# Fitting a nanobody to a DUF3240 protein

The target is a DUF3240 domain-containing protein from Noviherbaspirillum, and the sequence shown may be just one domain of it.

Target: MEHQYSHVLTLALPAALEEEVLDHLQACPEWVTGFSIAPAEGFGNGMSLPSTLEQVRGRARRRLITILMAQANIEPLLASLHAEFRSPEMAYWITPLIKFGRFA

Starting nanobody (VHH): QVKLEESGGGLVQAGGSLRLSCAASGRTFDINWSGWFRQTPGKERELVAAIGYSGDRTHYADSVKGRFTISRDNAKSTVYLQMNSLKPEDTAVYYCAAVLKGDSEAYWGPGTQVTVSS

Predicted complex (target, then binder):
Amino acid sequence: MEHQYSHVLTLALPAALEEEVLDHLQACPEWVTGFSIAPAEGFGNGMSLPSTLEQVRGRARRRLITILMAQANIEPLLASLHAEFRSPEMAYWITPLIKFGRFA
Amino acid sequence: QVKLEESGGGLVQAGGSLRLSCAASGRTFDINWSGWFRQTPGKERELVAAIGYSGDRTHYADSVKGRFTISRDNAKSTVYLQMNSLKPEDTAVYYCAAVLKGDSEAYWGPGTQVTVSS
């Protein structure tokens, strides 16, 4: 079945929350067909620095999770994430997707 | 080509219960998920509850968790919202939505009014 992705949802979260957030996304197959994960470092007022390496560097260990989304699935997914994860260090943004394709 | 029609709305006292029904017709075999949304004047439509058709997984907004239950009867192509312990802030027009597999846009019903008096 060909998917009509229209947007990209990017989640930014502390590295410590990665496993729980991925488990949640995998439990929502009606809204999430796949995702990509990238490590990142973040800087900002109020970010926690739980490890010694983070404290030395002054930057938080983060994950960026990229999810291609059909528009109708965005609101229910965001509501489910909000219901499960109430963290001020977890954020998202949405960008339009011009085109999606596969090389096979 | 899915048509949705809500029923079961009305006036109820705080603490009471209502059950909303959403009957679907047309390409109901192709539905991926259905849900209930609500809207008050001057605010954006917000998700209340959703149910996925692969395994009947349910999701709820924080504001209704523990009080509302979404369910479906596949044989009748009908989705239900059981609303218990109703509060005045639950007053809204409730809309049923269905999203087909692979589609980007939802189909919507015309809405049903729920009014909770104090």

Numbering runs sequentially along each chain, without an antibody scheme. Every structure here is a model, and every verdict on binding is a prediction drawn from that model rather than a measurement.

The site on the target combines a loop spanning C28 to W31, a helical stretch from Q71 to A83, and the N-terminal residues. In the starting complex, nanobody W33 in CDR1 sits against target E30, W31 and P76. CDR2 meets target A27 and the loop beyond it, CDR3 reaches target A72 and the N-terminus, and framework residues F37 and L47 lean on the helix.

Each mutant is made from the best design so far, the incumbent, and compared with it. Substitutions carry forward only when a mutant takes over that role.

## 1. N32E

With N32E in CDR1, computed binding goes down. The original asparagine rests against target E30 and hydrogen bonds to its backbone, whereas the mutant cannot be placed on the target with confidence. Glutamate gives up the amide's hydrogen bond donor and would put a negative charge beside another, so repulsion is a plausible cause.

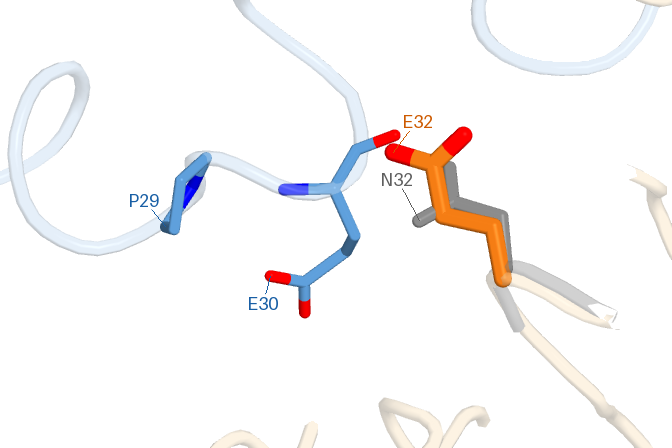
N32E laid onto the incumbent's pose near target P29 and E30, with the old side chain gray, the new one orange and target residues blue. Only one of the repeated predictions is pictured each time, with dashes for its possible hydrogen bonds; the discussion ignores those that don't recur across predictions.

## 2. G55N

G55N in CDR2 is predicted to boost binding, and the mutant becomes the incumbent. Neither the glycine nor the asparagine keeps a consistent hold on the target in this comparison, so the contacts leave the gain unexplained.

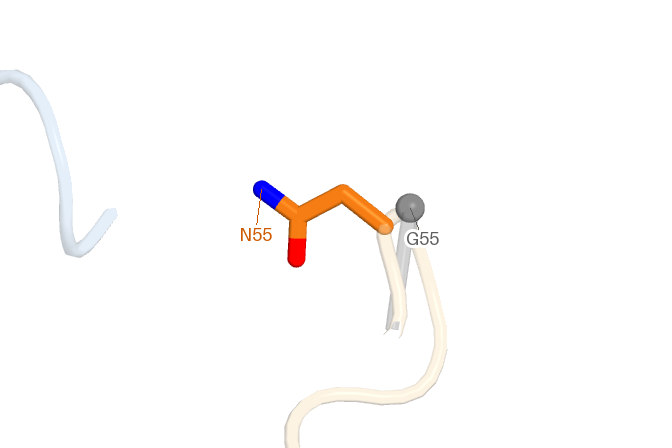
G55N, with no target residue close enough to be drawn.

## 3. H59M

Predicted affinity holds about level with H59M, and histidine stays. In the incumbent, this CDR2 residue hydrogen bonds to target E30 and lies against target W31. Methionine gives up that bond, keeps W31 and reaches target A79 and S80.

Elsewhere, nanobody S54 gains hydrogen bonds to target E30, while nanobody F37 and A50 lose touch with target E75 and W31, respectively. The gains and losses appear to cancel.

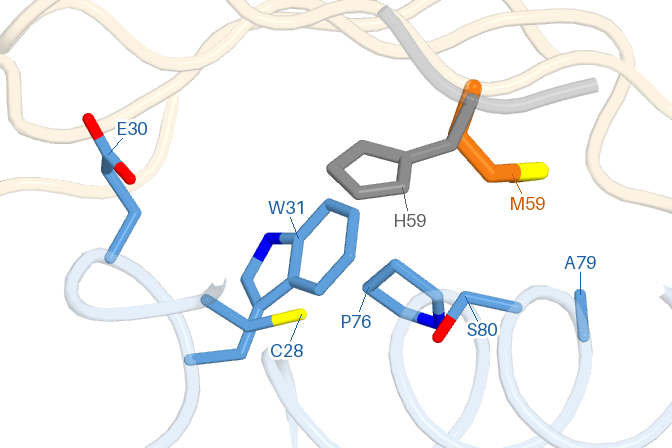
H59M among target E30, W31, P76, A79 and S80.

## 4. N32K+W33R+G102L+S104L

N32K+W33R+G102L+S104L is a far poorer predicted binder. No reliable pose emerges, but the incumbent shows what is at stake. Its N32 and W33 engage the target loop around E30, while G102 and S104 in CDR3 hydrogen bond to the target's N-terminal segment, with S104 also bonding to target Q71 and A72.

Replacing an aromatic ring with a charge could spoil the first patch, and leucines could crowd the second. The blame cannot be assigned to any one substitution.

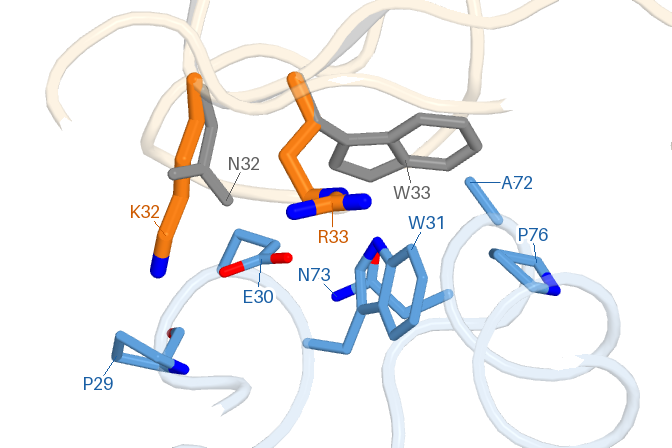
W33R and N32K laid onto the incumbent's pose near target E30, W31, N73 and P76.

## 5. D103E

D103E leaves computed binding about where it was, so the incumbent stands. This CDR3 aspartate only grazes target Q4 and A70, and glutamate does the same. An extra methylene with the same charge seems to matter little at the edge of the interface.

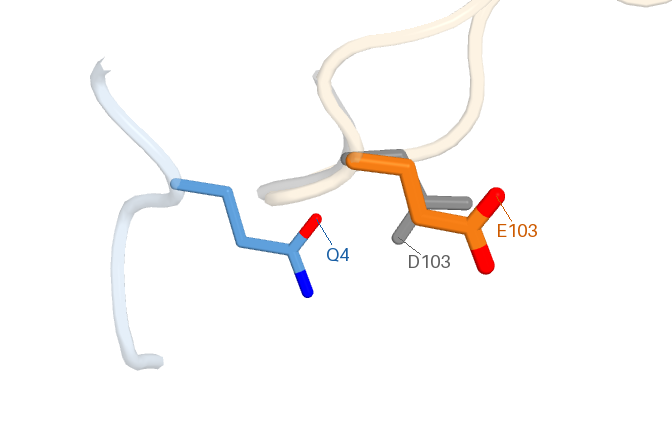
D103E beside target Q4.

## 6. R57E

Predicted affinity falls sharply with R57E. The CDR2 arginine lies against target A27 and hydrogen bonds to its backbone, while the mutant has no trustworthy pose. Glutamate is shorter and cannot donate a hydrogen bond to a backbone carbonyl. Its reversed charge may also be unwelcome near target E30.

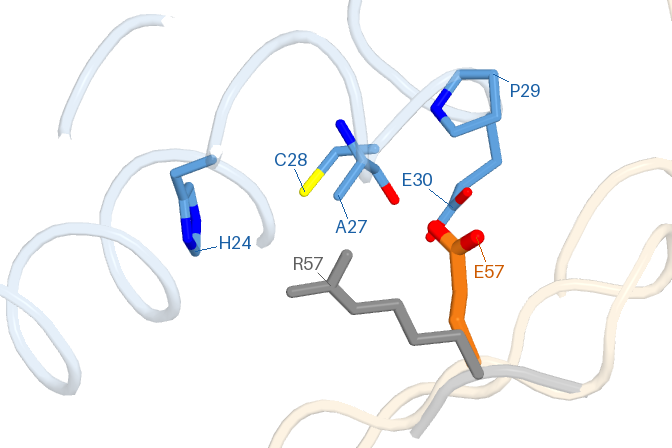
R57E laid onto the incumbent's pose near target H24, A27, P29 and E30.

## 7. N32L

N32L makes no clear difference to predicted binding and is not kept. Leucine trades the asparagine's contacts with target E30 for packing against target H3. Meanwhile, nanobody S104 loses its side-chain hydrogen bonds to target S6 and the backbone of Q71.

The hydrogen bond from position 32 therefore looks replaceable, which supports the idea that the trouble with N32E is its charge.

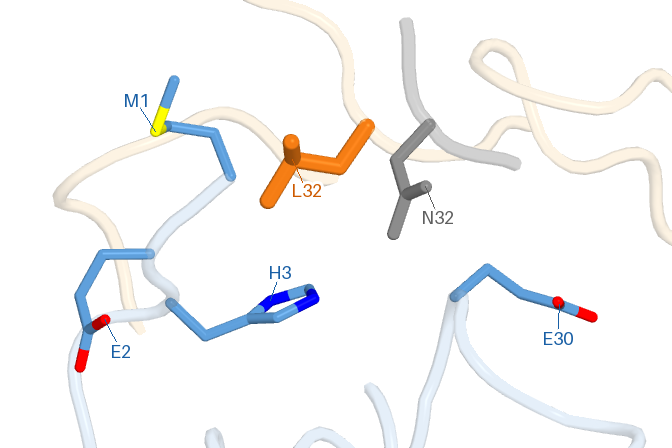
N32L with target M1, E2, H3 and E30.

## 8. W33F

W33F is predicted to diminish binding greatly. Tryptophan spans the target's loop and helix, touching E30, W31 and P76 while hydrogen bonding to N73. With phenylalanine, the nanobody's placement becomes uncertain.

The smaller ring covers less surface and lacks the indole NH, and either loss could matter. Being aromatic is apparently not enough here.

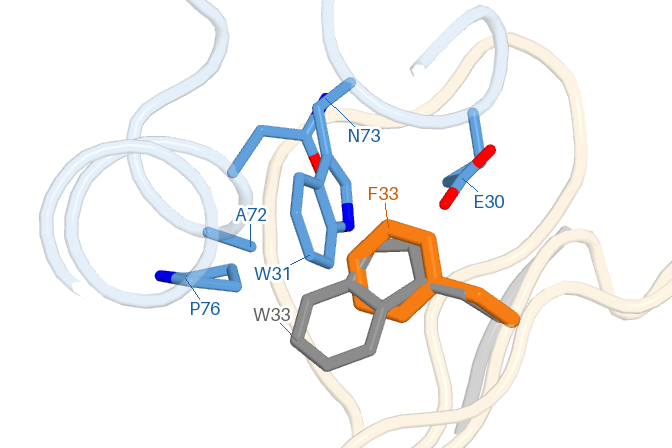
W33F laid onto the incumbent's pose among target E30, W31, N73 and P76.

## 9. A50S+H59N+G102S+S104D

Computed binding goes down steeply for A50S+H59N+G102S+S104D. In the incumbent, A50 and H59 both touch target W31, while G102 and S104 pair their backbones with the target's.

The mutant yields no dependable complex to inspect. Serine and asparagine may be poorer partners for the W31 ring, or CDR3 may change shape, but the effects cannot be separated.

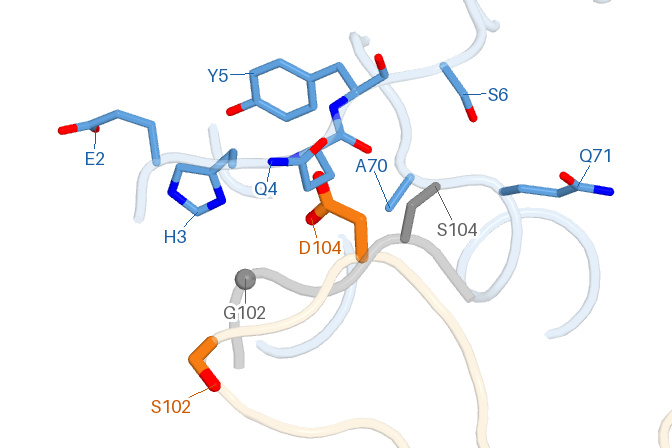
S104D and G102S laid onto the incumbent's pose near target Q4, S6, A70 and Q71.

## 10. R57L+H59I+S104F+A106Y

R57L+H59I+S104F+A106Y is a much poorer predicted binder. It removes the side chains that hydrogen bond to the target at A27 (from R57), E30 (from H59) and Q4, S6 and Q71 (from S104). It also puts a large ring at nanobody position 106, where alanine just brushes target A72.

Lost polar contacts and crowding are both plausible causes, though without a convincing pose neither can be confirmed.

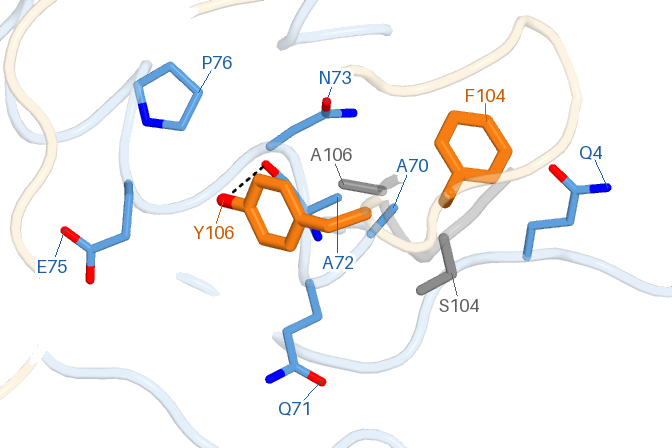
S104F and A106Y near target Q4, A70, Q71, A72 and N73.

## 11. G52L

Predicted affinity rises sharply with G52L, making this mutant the incumbent. Glycine at this CDR2 position hardly reaches target E30, whereas leucine nestles against target C28, E30 and W31. It probably fills space that glycine leaves empty.

The surrounding hydrogen bonds shift too. The backbone of nanobody Y53 and both the backbone and side chain of S54 now bond to target E30. Nanobody N32 and H59 lose their bonds to that residue, and R57 loses its bond to target A27. The new arrangement seems to more than repay those losses.

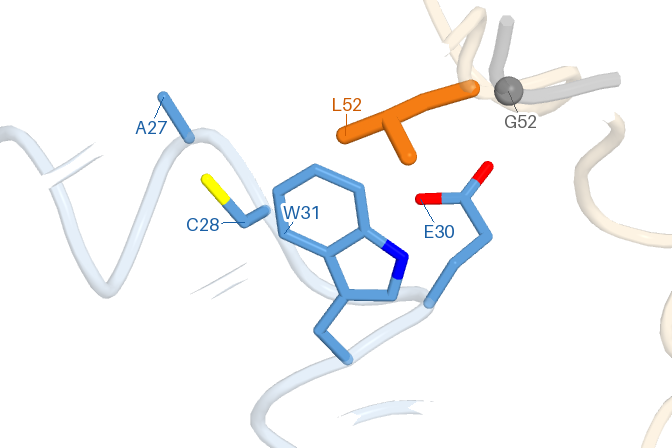
G52L with target A27, C28, E30 and W31.

## 12. D103E

On the new incumbent, D103E leaves predicted affinity essentially unchanged and is not adopted here. Aspartate skims target A70, and glutamate skims both A70 and Q4. As in mutant 5, the longer side chain finds no firm partner.

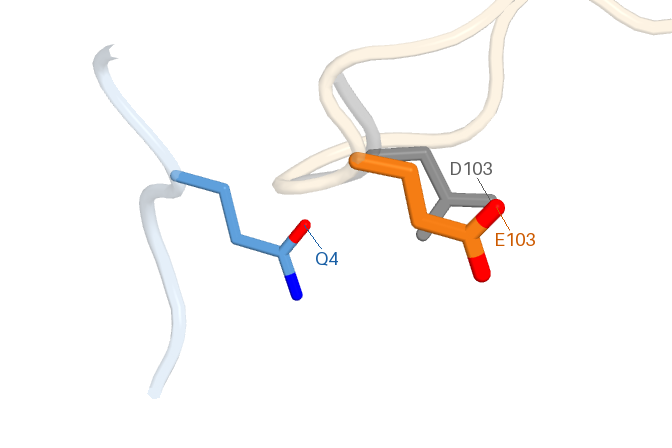
D103E next to target Q4.

## 13. D56G+D103E+S104D+E105D

Computed binding goes up with D56G+D103E+S104D+E105D, and all four substitutions carry forward. The clearest change is at nanobody position 104. In the incumbent, serine hydrogen bonds to the backbone of target Q71 and A72. Aspartate keeps these links, adds backbone pairing with Q71, bonds to the side chain and backbone of target S6, and presses against target A70.

Nanobody position 56 has no lasting contact before or after, and 103 and 105 remain peripheral. Nanobody G102 gains a backbone bond with target Q4, while L47 loses contact with target A79.

The contacts suggest a role for D104, but S104D is not tested alone. It also appears in mutant 9, where predicted affinity falls steeply, so the surrounding sequence seems to matter.

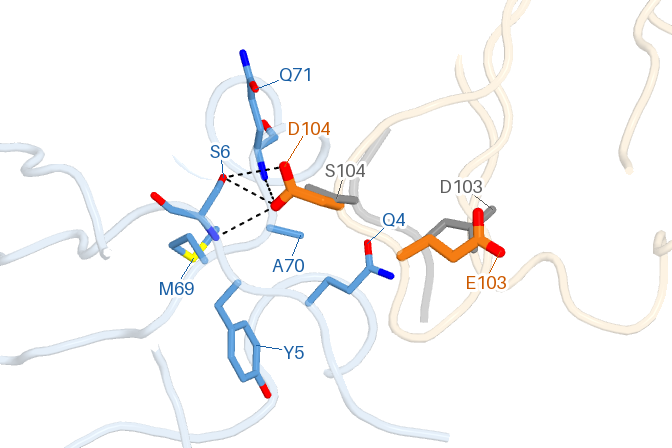
S104D and D103E with target Q4, S6, A70 and Q71.

## 14. N32Y+S54H+G102L+E103Q

N32Y+S54H+G102L+E103Q is predicted to diminish binding severely. The incumbent's N32 touches target E30, S54 hydrogen bonds to it, G102 pairs with the backbone of target Q4, and E103 makes only glancing contact.

The mutant settles into no credible pose. Three compact residues become bulky ones, so crowding is a reasonable guess, although its location is unclear.

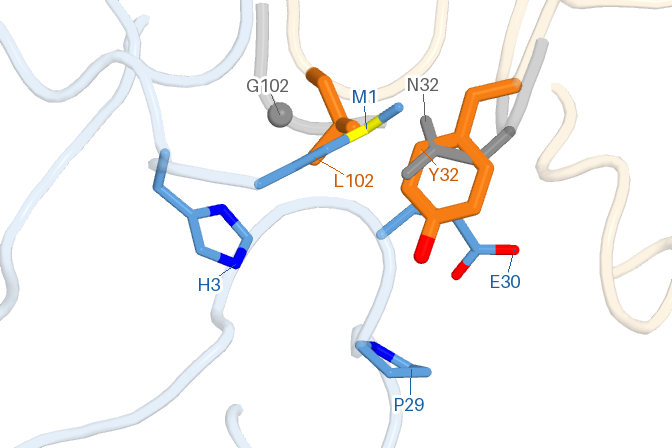
G102L and N32Y near target M1, H3, P29 and E30.

## 15. R27K+L52F+Y53P+K101R

For R27K+L52F+Y53P+K101R, predicted affinity falls a long way. Phenylalanine at nanobody position 52 still touches target E30 and W31 but misses C28. Proline at 53, which has no backbone NH, loses the backbone hydrogen bond to target E30. Nanobody positions 27 and 101 make at most faint contact with target M1, before or after.

Nanobody N32 and R57 regain their bonds to the target backbone, but A50 leaves target W31 and N55 loses a bond it makes in the incumbent to the backbone of target A27. A disturbed CDR2 is the likeliest explanation, though no single substitution is isolated.

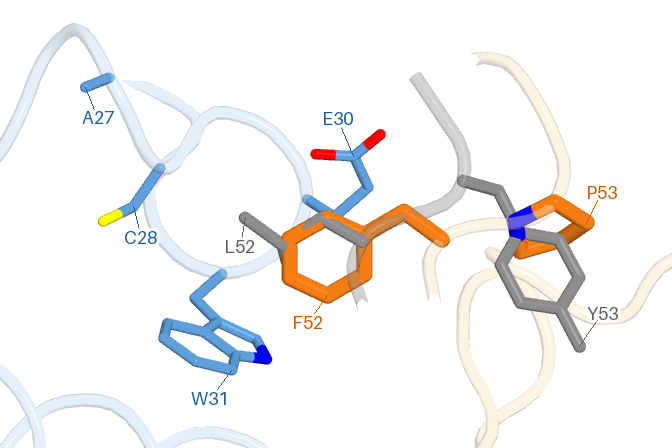
L52F and Y53P with target A27, C28, E30 and W31.

## 16. D104T

D104T gives a poorer predicted binder. Threonine preserves the backbone pairing with target Q71 and A72 and sits against target Q4 and A70. What disappears is the aspartate's side-chain hydrogen bonding to target S6 and the Q71 backbone. Because this substitution comes alone, it is better evidence that those polar links contribute.

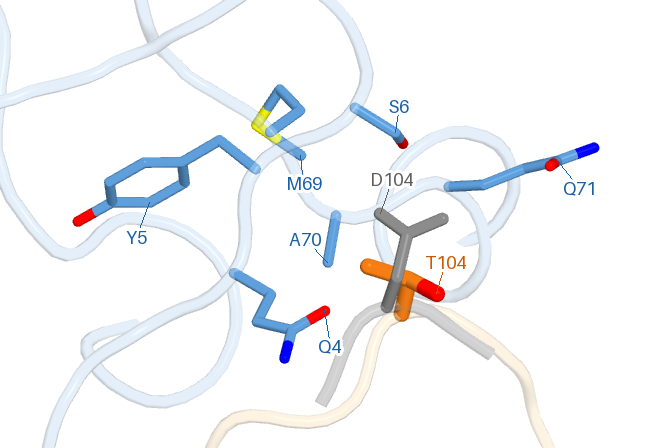
D104T among target Q4, S6, A70 and Q71.

## 17. K101T

Computed binding is about the same with K101T, so lysine stays. Threonine makes firmer contact with target M1 than lysine does, and nanobody D104 gains a backbone hydrogen bond to target Q4. These additions bring no clear benefit, perhaps because the end of a chain tends to be mobile.

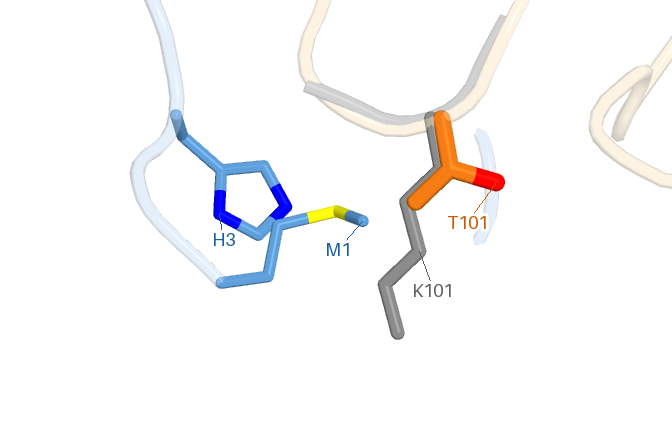
K101T near target M1 and H3.

## 18. G102I

With G102I, predicted affinity falls. Isoleucine retains the backbone bond with target Q4 and adds packing against target M1 and H3, and nanobody K101 also reaches H3.

These contacts do not account for the decline. One possibility is that CDR3 prefers a backbone shape that glycine adopts more easily than larger residues do.

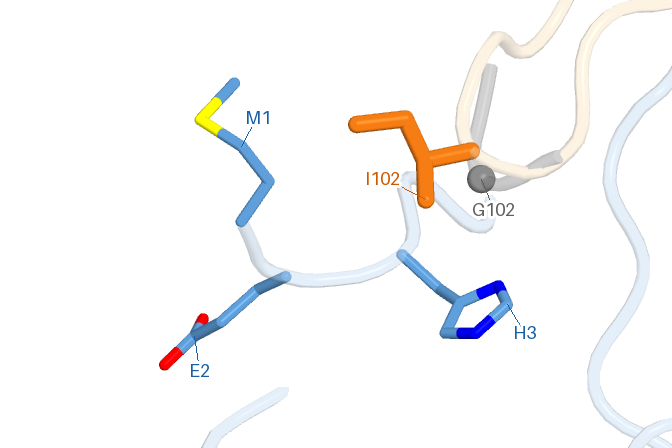
G102I beside target M1, E2 and H3.

## The resulting design

The best design is mutant 13, which carries G52L+G55N+D56G+D103E+S104D+E105D relative to the start. It is a far better predicted binder than the starting nanobody, and its interface is modelled with moderate confidence.

Final nanobody: QVKLEESGGGLVQAGGSLRLSCAASGRTFDINWSGWFRQTPGKERELVAAILYSNGRTHYADSVKGRFTISRDNAKSTVYLQMNSLKPEDTAVYYCAAVLKGEDDAYWGPGTQVTVSS

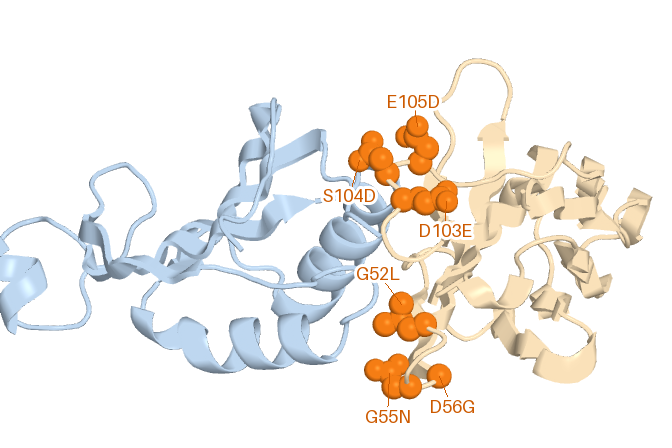
The whole final complex, with the target pale blue, the nanobody pale orange and the side chains that differ from the start as orange spheres.

## What this target wants from a binder

Around the target loop from C28 to W31, the predictions favor close packing bordered by hydrogen bonds. The strongest evidence is for tryptophan at nanobody position 33, bridging to target N73 and P76, and leucine at 52, fitted against the loop. Nanobody A50 and H59 also touch target W31, while the Y53 backbone and a small polar S54 hold target E30.

In CDR3, they favor glycine at 102 and, in the final sequence, aspartate at 104. Both pair with the target backbone, and the aspartate's side chain links target S6 and Q71. Nanobody L47 and V99 on the target helix and D62, in a salt bridge with target R86, extend the interface, though none is tested by substitution.

The predictions tolerate leucine at 32, methionine at 59, threonine at 101 and either acid at 103. They argue against glutamate at 32 or 57, near target E30, as well as a smaller ring at 33, isoleucine at 102 and threonine at 104. Combined mutants suggest, less directly, avoiding phenylalanine at 52, proline at 53 and bulky side chains at 54 or 104.